Designing a minibinder against a bacterial SGNH hydrolase-type esterase domain

This site mixes greasy side chains, charged ones and backbone groups that need hydrogen-bond partners. A binder must cover the nonpolar surface without stranding polar atoms away from water. The target is a bacterial SGNH hydrolase-type esterase domain-containing protein. All structures and binding effects here are computed, not measured, and may be mistaken.

Target sequence: MLSLPGVLEREKPALLILCHGGNDLLRRLDRQQTANNIRAMIRIARERGIGVILIAVPSPGLALSPAPFYREIAAEMKIPLEEEALTGVLSDGSLRSDYIHPNAAGYRRLALSISALLKEKGAVE

Starting binder, 65 residues: RMSRPWRRILRALRRLFERFARRAAARRRPPPAFGEGAVIAITPQGRARVQYPDTDAEEEVEEAD

The two are predicted to dock like this:
Amino acid sequence: MLSLPGVLEREKPALLILCHGGNDLLRRLDRQQTANNIRAMIRIARERGIGVILIAVPSPGLALSPAPFYREIAAEMKIPLEEEALTGVLSDGSLRSDYIHPNAAGYRRLALSISALLKEKGAVE
Amino acid sequence: RMSRPWRRILRALRRLFERFARRAAARRRPPPAFGEGAVIAITPQGRARVQYPDTDAEEEVEEAD
């Protein structure tokens, strides 16, 4: 994987959408370290003037739910969060093709939710 | 009313996810699991690139205007 600074230097994006930490949660890695890695990615993008939104990834457990640290990061760093969409898709058998892959309907649902978030946060200009 | 770069960003997002949806419907080998993570970078020109943190896989959707 290319480093995040390298990707940002090459692509020079206006917007970075972070859907990160899912493998860490599946592997039950240290959640504070996972959250700190996400904070570092956000800082790297913001230092370069790049807008960031965060997508919460479901945590394993008795029922899928977004890991709590996504809400904490978004509040403290003041970035938009799509908290429920991916959890909703992966919790609904009609929206996934297997336990971790959305199907066609699932991807279209994600696109609608993320687009709605972006319109809410950017439409006033 | 949205500015022109913003409209391009939204269009790029929709095209990227429609590409994902079409690949899922075609039952092709999917990209690495989105639930494990993805980093999506969208340029003001409407180019979208996806990096998957646990692999070297990338995907690109470009809109030329």
């Amino acid at each position: 994987m290319l480093s995040l600074p390298g990707v940002l230097e090459r692509e020079k994006p206006a917007l970075l959408i972070l859907c990160h930490g899912g493998n860490d949660l599946l592997r039950r890695l240290d959640r504070q370290q996972t959250a700190n890695n996400i904070r570092a990615m956000i800082r790297i993008a913001r230092e370069r003037g790049i807008g960031v939104i965060l997508i919460a990834v479901p945590s394993p457990g008795l029922a899928l739910s977004p890991a709590p640290f996504y809400r904490e990061i978004a509040a403290e760093m003041k970035i938009p969060l799509e908290e429920e969409a991916l959890t909703g898709v992966l919790s609904d058998g009609s929206l996934r093709s297997d336990y971790i892959h959305p199907n066609a309907a699932g991807y279209r649902r994600l696109a609608l939710s993320i687009s709605a978030l972006l319109k809410e946060k950017g439409a006033v200009e | 009313r949205m500015s022109r770069p913003w409209r391009r960003i939204l269009r790029a997002l929709r095209r990227l996810f429609e590409r994902f949806a079409r690949r899922a419907a075609a039952r092709r080998r999917p990209p690495p699991a989105f639930g494990e993570g993805a980093v999506i970078a969208i340029t003001p020109q409407g180019r979208a690139r996806v990096q998957y943190p646990d692999t070297d896989a990338e995907e690109e959707v470009e809109e030329a205007d």

The binder lays its helix against the target helix running from A104 to K119, and pairs its first strand with target residues A14 to C19. A loop connects the two elements. Each design is made from, and compared with, the best so far, called the template. Mutations always refer to the binder.

Design 1. For A33S with A41T, the predicted binding verdict is neutral. Loop residue 33 still rests on target I100 and H101, and strand residue 41 on target P13, so the added hydroxyls find no new partners. Nearby, binder E36 loses its backbone hydrogen bond to target N23. Small polar residues appear tolerable at both positions, but the template stays.

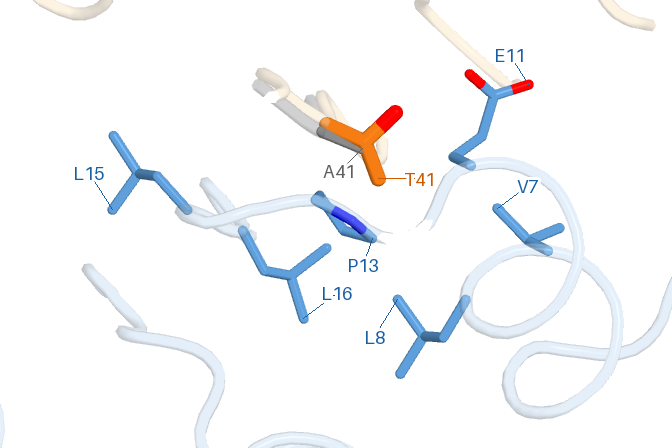
A41T near target E11, P13 and L16, with the old side chain gray, the new one orange and target residues blue. The close-ups each come from a single predicted structure, whose polar contacts are dashed; the discussion ignores those that don't recur across predictions.

Design 2. Under W6E and A41L, predicted binding is essentially unaffected. In the helix, W6 lies against target L118 and G122, whereas glutamate touches V124 instead. On the strand, leucine reaches beyond target P13 to V7 and L16. The added nonpolar contact may offset the lost ring, or neither change may matter much. Neither is kept.

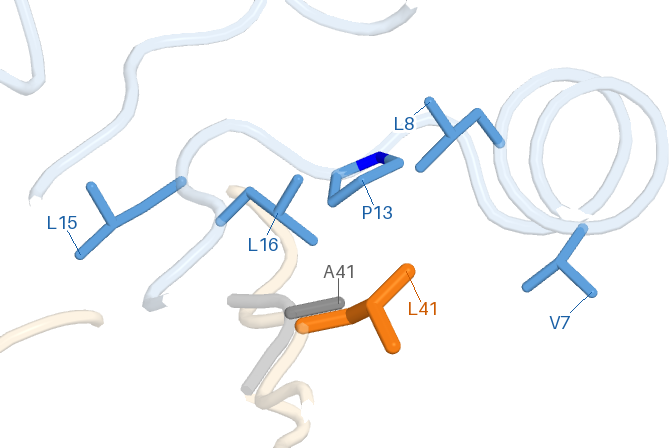
A41L beside target V7, P13 and L16.

Design 3. F34I with T43Y yields a binder expected to grip the target about as firmly as the template. Isoleucine preserves the loop's contacts with target C19 and Y107. On the strand, T43 only grazes the target, while tyrosine lies against target E11, K12 and P13 and hydrogen-bonds to the backbone of V7. However, binder R49 loses its salt bridge to target E11, perhaps cancelling the gain. The template stands.

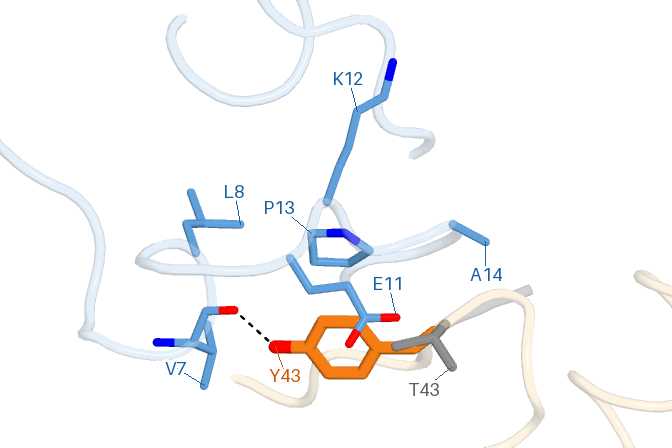
T43Y among target V7, E11, K12 and P13.

Design 4. F17Y with A38I is predicted to be strongly detrimental to binding, and is discarded. Helix residue 17 still contacts target Y107, L110, A111 and I114, but now brings a hydroxyl into largely nonpolar surroundings. Strand residue 38 keeps its backbone hydrogen bond to target C19 and presses a branched side chain against that residue. A buried hydroxyl or a crowded strand could each explain the loss.

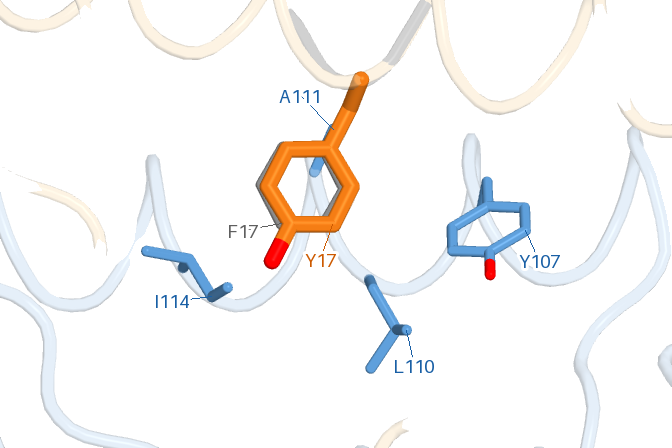
F17Y beside target Y107, L110, A111 and I114.

Design 5. The modeled complex suggests that L13F with F20L, both in the helix, tightens binding. L13 touches target I114 and S115, while phenylalanine spans I17, A111, I114 and L118, linking the target's strand and helix. Residue 20 stays on target Y107, and binder W6 gains a hydrogen bond to the backbone of target L118. Fuller packing by F13 is a plausible cause, although the mutations are not separated. This design becomes the template.

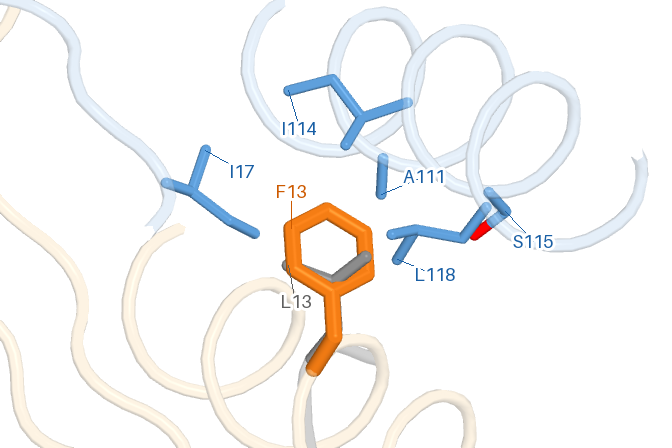
L13F among target I17, A111, I114 and L118.

Design 6. The variant with P31D and A38V is predicted to bind less tightly than the template, and is dropped. In the loop, proline's contact with target Y107 gives way to a backbone hydrogen bond to H101, and the rigidity of its ring is lost. V38 retains the strand's hydrogen bond to target C19. As in design 4, a branched residue at 38 accompanies a setback, which hints at limited room.

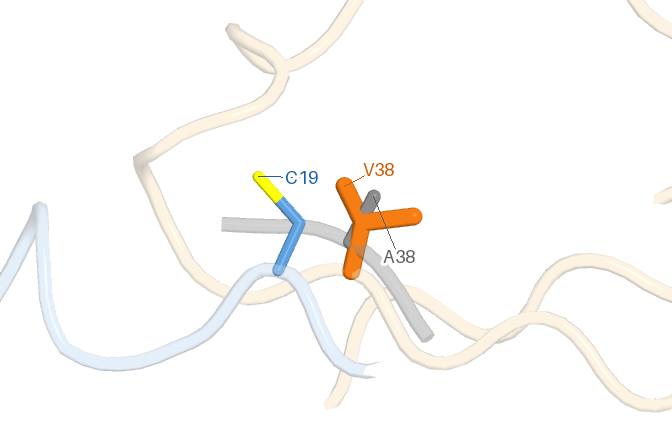
A38V next to target C19.

Design 7. For L10F with D54S, the computed verdict on binding is neutral. Phenylalanine covers the same target residues as the helix leucine, S115, L118 and K119, so its extra bulk finds no further partner. Serine largely gives up the loop aspartate's contact with target N23. Binder F34 gains contacts while W6 loses some, and the template is retained.

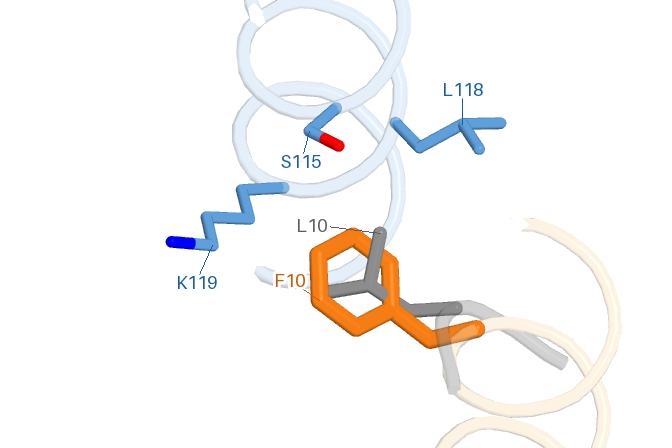
L10F against target S115, L118 and K119.

Design 8. Under E36R and E59V, binding is predicted to be better. In the loop, arginine keeps glutamate's contacts with target N23 and I100 and reaches L26, though a backbone hydrogen bond to G22 disappears. Binder F34 gains contact with target L86 and a backbone hydrogen bond to I100. The long arginine may help seat the loop. Residue 59, in the third strand, has no lasting target contact before or after, so any contribution is presumably indirect. Both mutations enter the template.

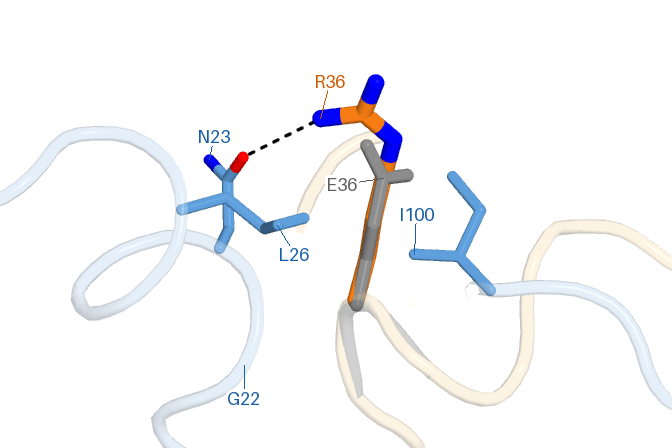
E36R near target G22, N23, L26 and I100.

Design 9. W6Q with R36D yields a binder predicted to grip less firmly, and neither mutation is kept. Glutamine trades tryptophan's hold on target L118 and G122 for contact with V124. The short aspartate merely brushes target G22, N23 and L26, and binder F34 and G35 lose their backbone hydrogen bonds to target I100. Because design 2 tolerates losing W6, the loop is the likelier culprit, although that design uses an earlier template.

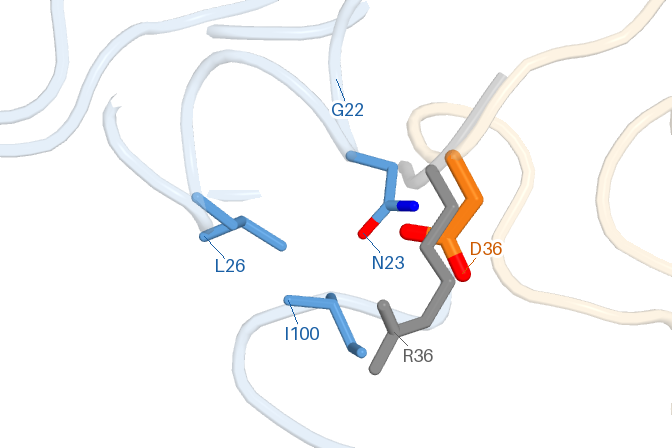
R36D near target G22, N23, L26 and I100.

Design 10. F34L with I42V is expected to be neutral for binding. Leucine keeps the loop's contacts with target C19, L86 and P102 and its backbone hydrogen bond to I100, but does not reach Y107 or L110. Valine preserves the strand pairing with target A14 and L15. Together with design 3, this suggests that position 34 does not require an aromatic ring. The template is unchanged.

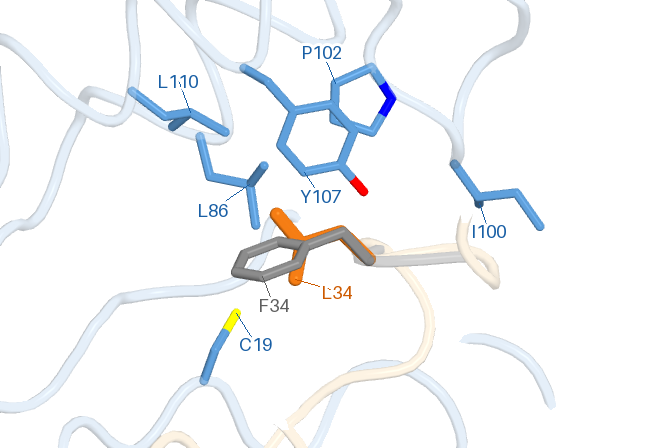
F34L among target C19, L86, P102, Y107 and L110.

Design 11. The modeled complex suggests that F13L with L20F loosens binding. These mutations reverse design 5. Leucine at 13 retreats to target I114 and S115, abandoning I17, A111 and L118, while residue 20 contacts target Y107 either way. The pair therefore seems to matter even with the altered loop, with position 13 showing the clearer structural change. F13 and L20 remain.

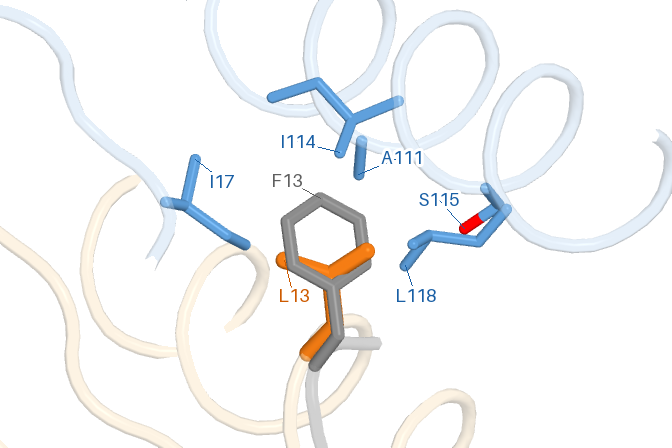
F13L among target I17, A111, I114, S115 and L118.

Design 12. The variant carrying F17Y and P44L is expected to bind less tightly than the template, and is set aside. Residue 17 still meets target Y107, L110 and A111, and loop residue 44 still meets target A14, so the contacts explain little. Tyrosine at 17 now accompanies a loss with different partner mutations. That fits a cost for burying its hydroxyl, although removing proline could also slacken the loop.

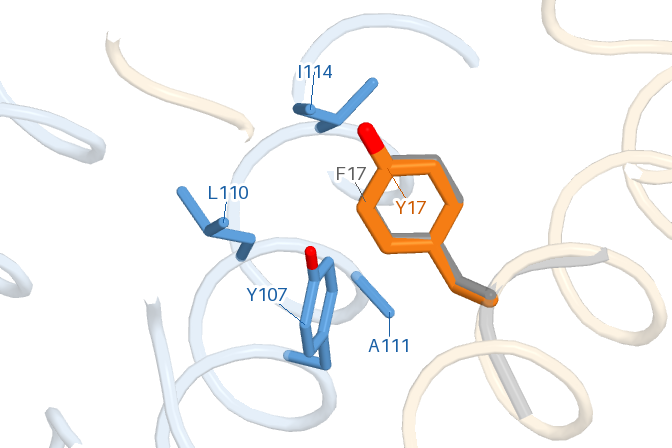
F17Y with target Y107, L110, A111 and I114.

Design 13. For F13Y with P32M, the predicted binding verdict is strongly unfavorable. Tyrosine retains phenylalanine's partners and adds hydrogen bonds to the backbone of target L110 and A111. Those groups already bond within their own helix, so the new bonds may not repay the cost of taking a hydroxyl out of water. Loop residue 32 hardly touches the target in either form, but its proline may shape the loop, since binder P31 now leaves target Y107. The template stays.

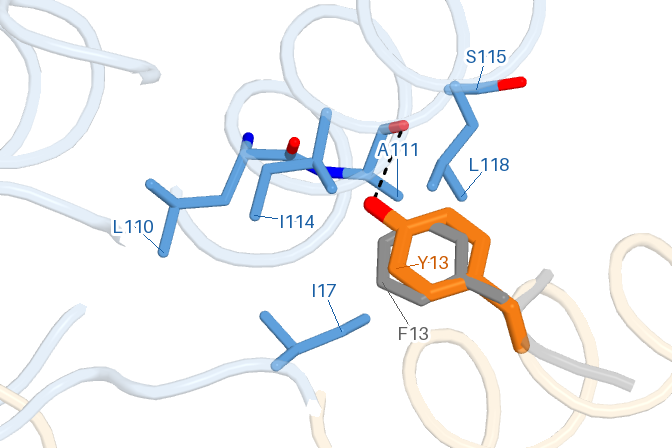
F13Y among target I17, L110, A111, I114 and L118.

Design 14. Under R22P and R47Q, predicted binding is much worse. Proline removes a like-charge approach to target R108 and contacts N103, A104 and Y107. Yet it lacks the amide hydrogen that a helix needs, and distortion could explain why binder E18 loses its salt bridge to target R108. In the second strand, glutamine forfeits the salt bridge from R47 to target E11. Either loss may contribute, and neither mutation is kept.

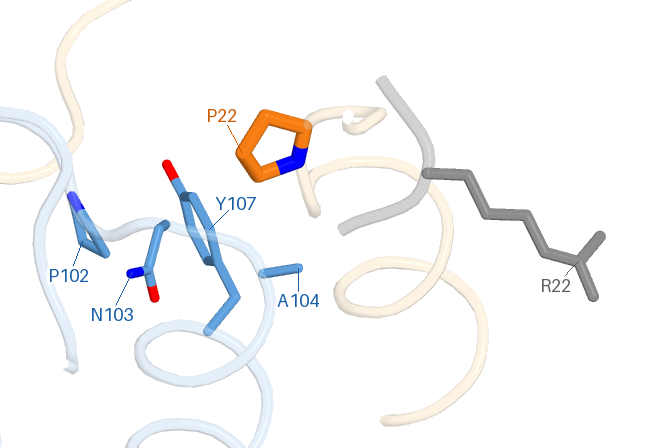
R22P near target N103, A104 and Y107, with the old binder laid onto the new pose.

Design 15. R47K with Q51N yields a binder modeled to grip just about as firmly as the template, which remains in place. Lysine preserves the salt bridge to target E11, suggesting that either positive side chain serves at 47. Further along the same strand, residue 51 only skims target V7 and R10 whether it is glutamine or asparagine.

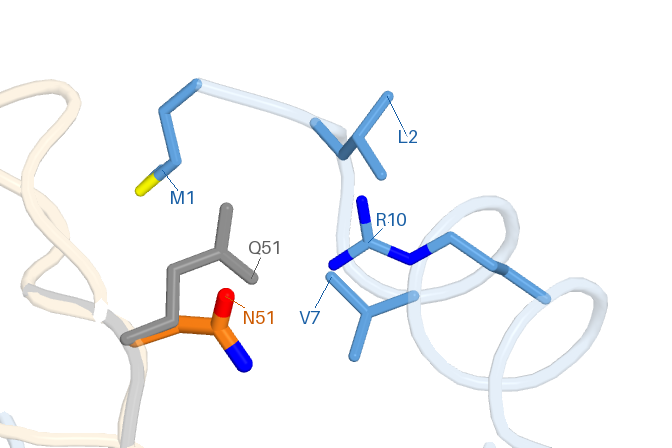
Q51N near target V7 and R10.

Design 16. A25L with I40Y is predicted to be detrimental to binding, and is not adopted. Helix residue 25 remains at the fringe, near target A104, and strand residue 40 keeps its packing and backbone hydrogen bond with target I17. The larger side chains gain no partners. Meanwhile binder G35 and R36 lose backbone hydrogen bonds to target I100 and N23, respectively, so the added bulk may displace the loop.

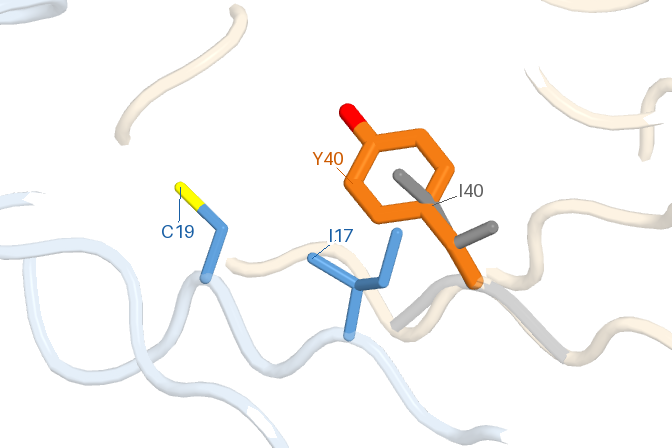
I40Y beside target I17 and C19.

The best design overall is design 8, which carries L13F, F20L, E36R and E59V. It is predicted to bind better than the starting binder, and its interface is modeled with confidence.

Final sequence: RMSRPWRRILRAFRRLFERLARRAAARRRPPPAFGRGAVIAITPQGRARVQYPDTDAEVEVEEAD

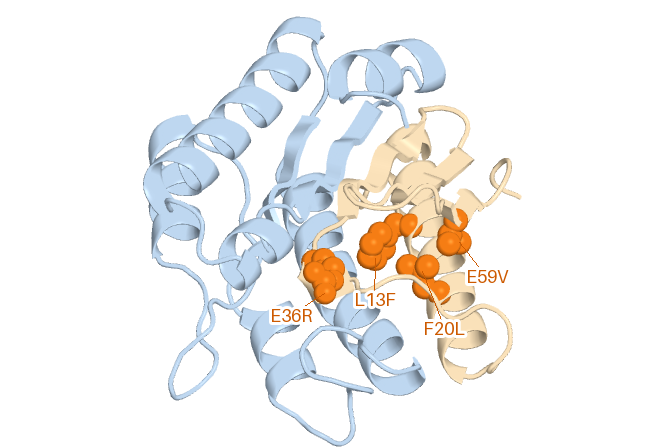
The final complex, with the target pale blue, the binder pale orange and side chains that differ from the start as orange spheres.

The predictions favor a nonpolar helix face, with phenylalanine at binder position 13 reaching target I17, A111, I114 and L118, and F17 and L20 against target Y107. They favor a strand that pairs with target A14 to C19 through binder residues 38, 40 and 42, keeping alanine at 38 and isoleucine at 40. In the loop, they favor a sizeable hydrophobic residue at 34 and arginine at 36, lying along target N23, L26 and I100. At the edges, the favored designs keep binder E18 opposite target R108 and a positive residue at 47 opposite target E11.

Changes to avoid, on these predictions, include tyrosine at 13, 17 or 40, branched residues at 38, aspartate at 36, proline at helix position 22, and removal of the loop prolines. Each is tested only alongside another mutation, so its individual role remains an inference.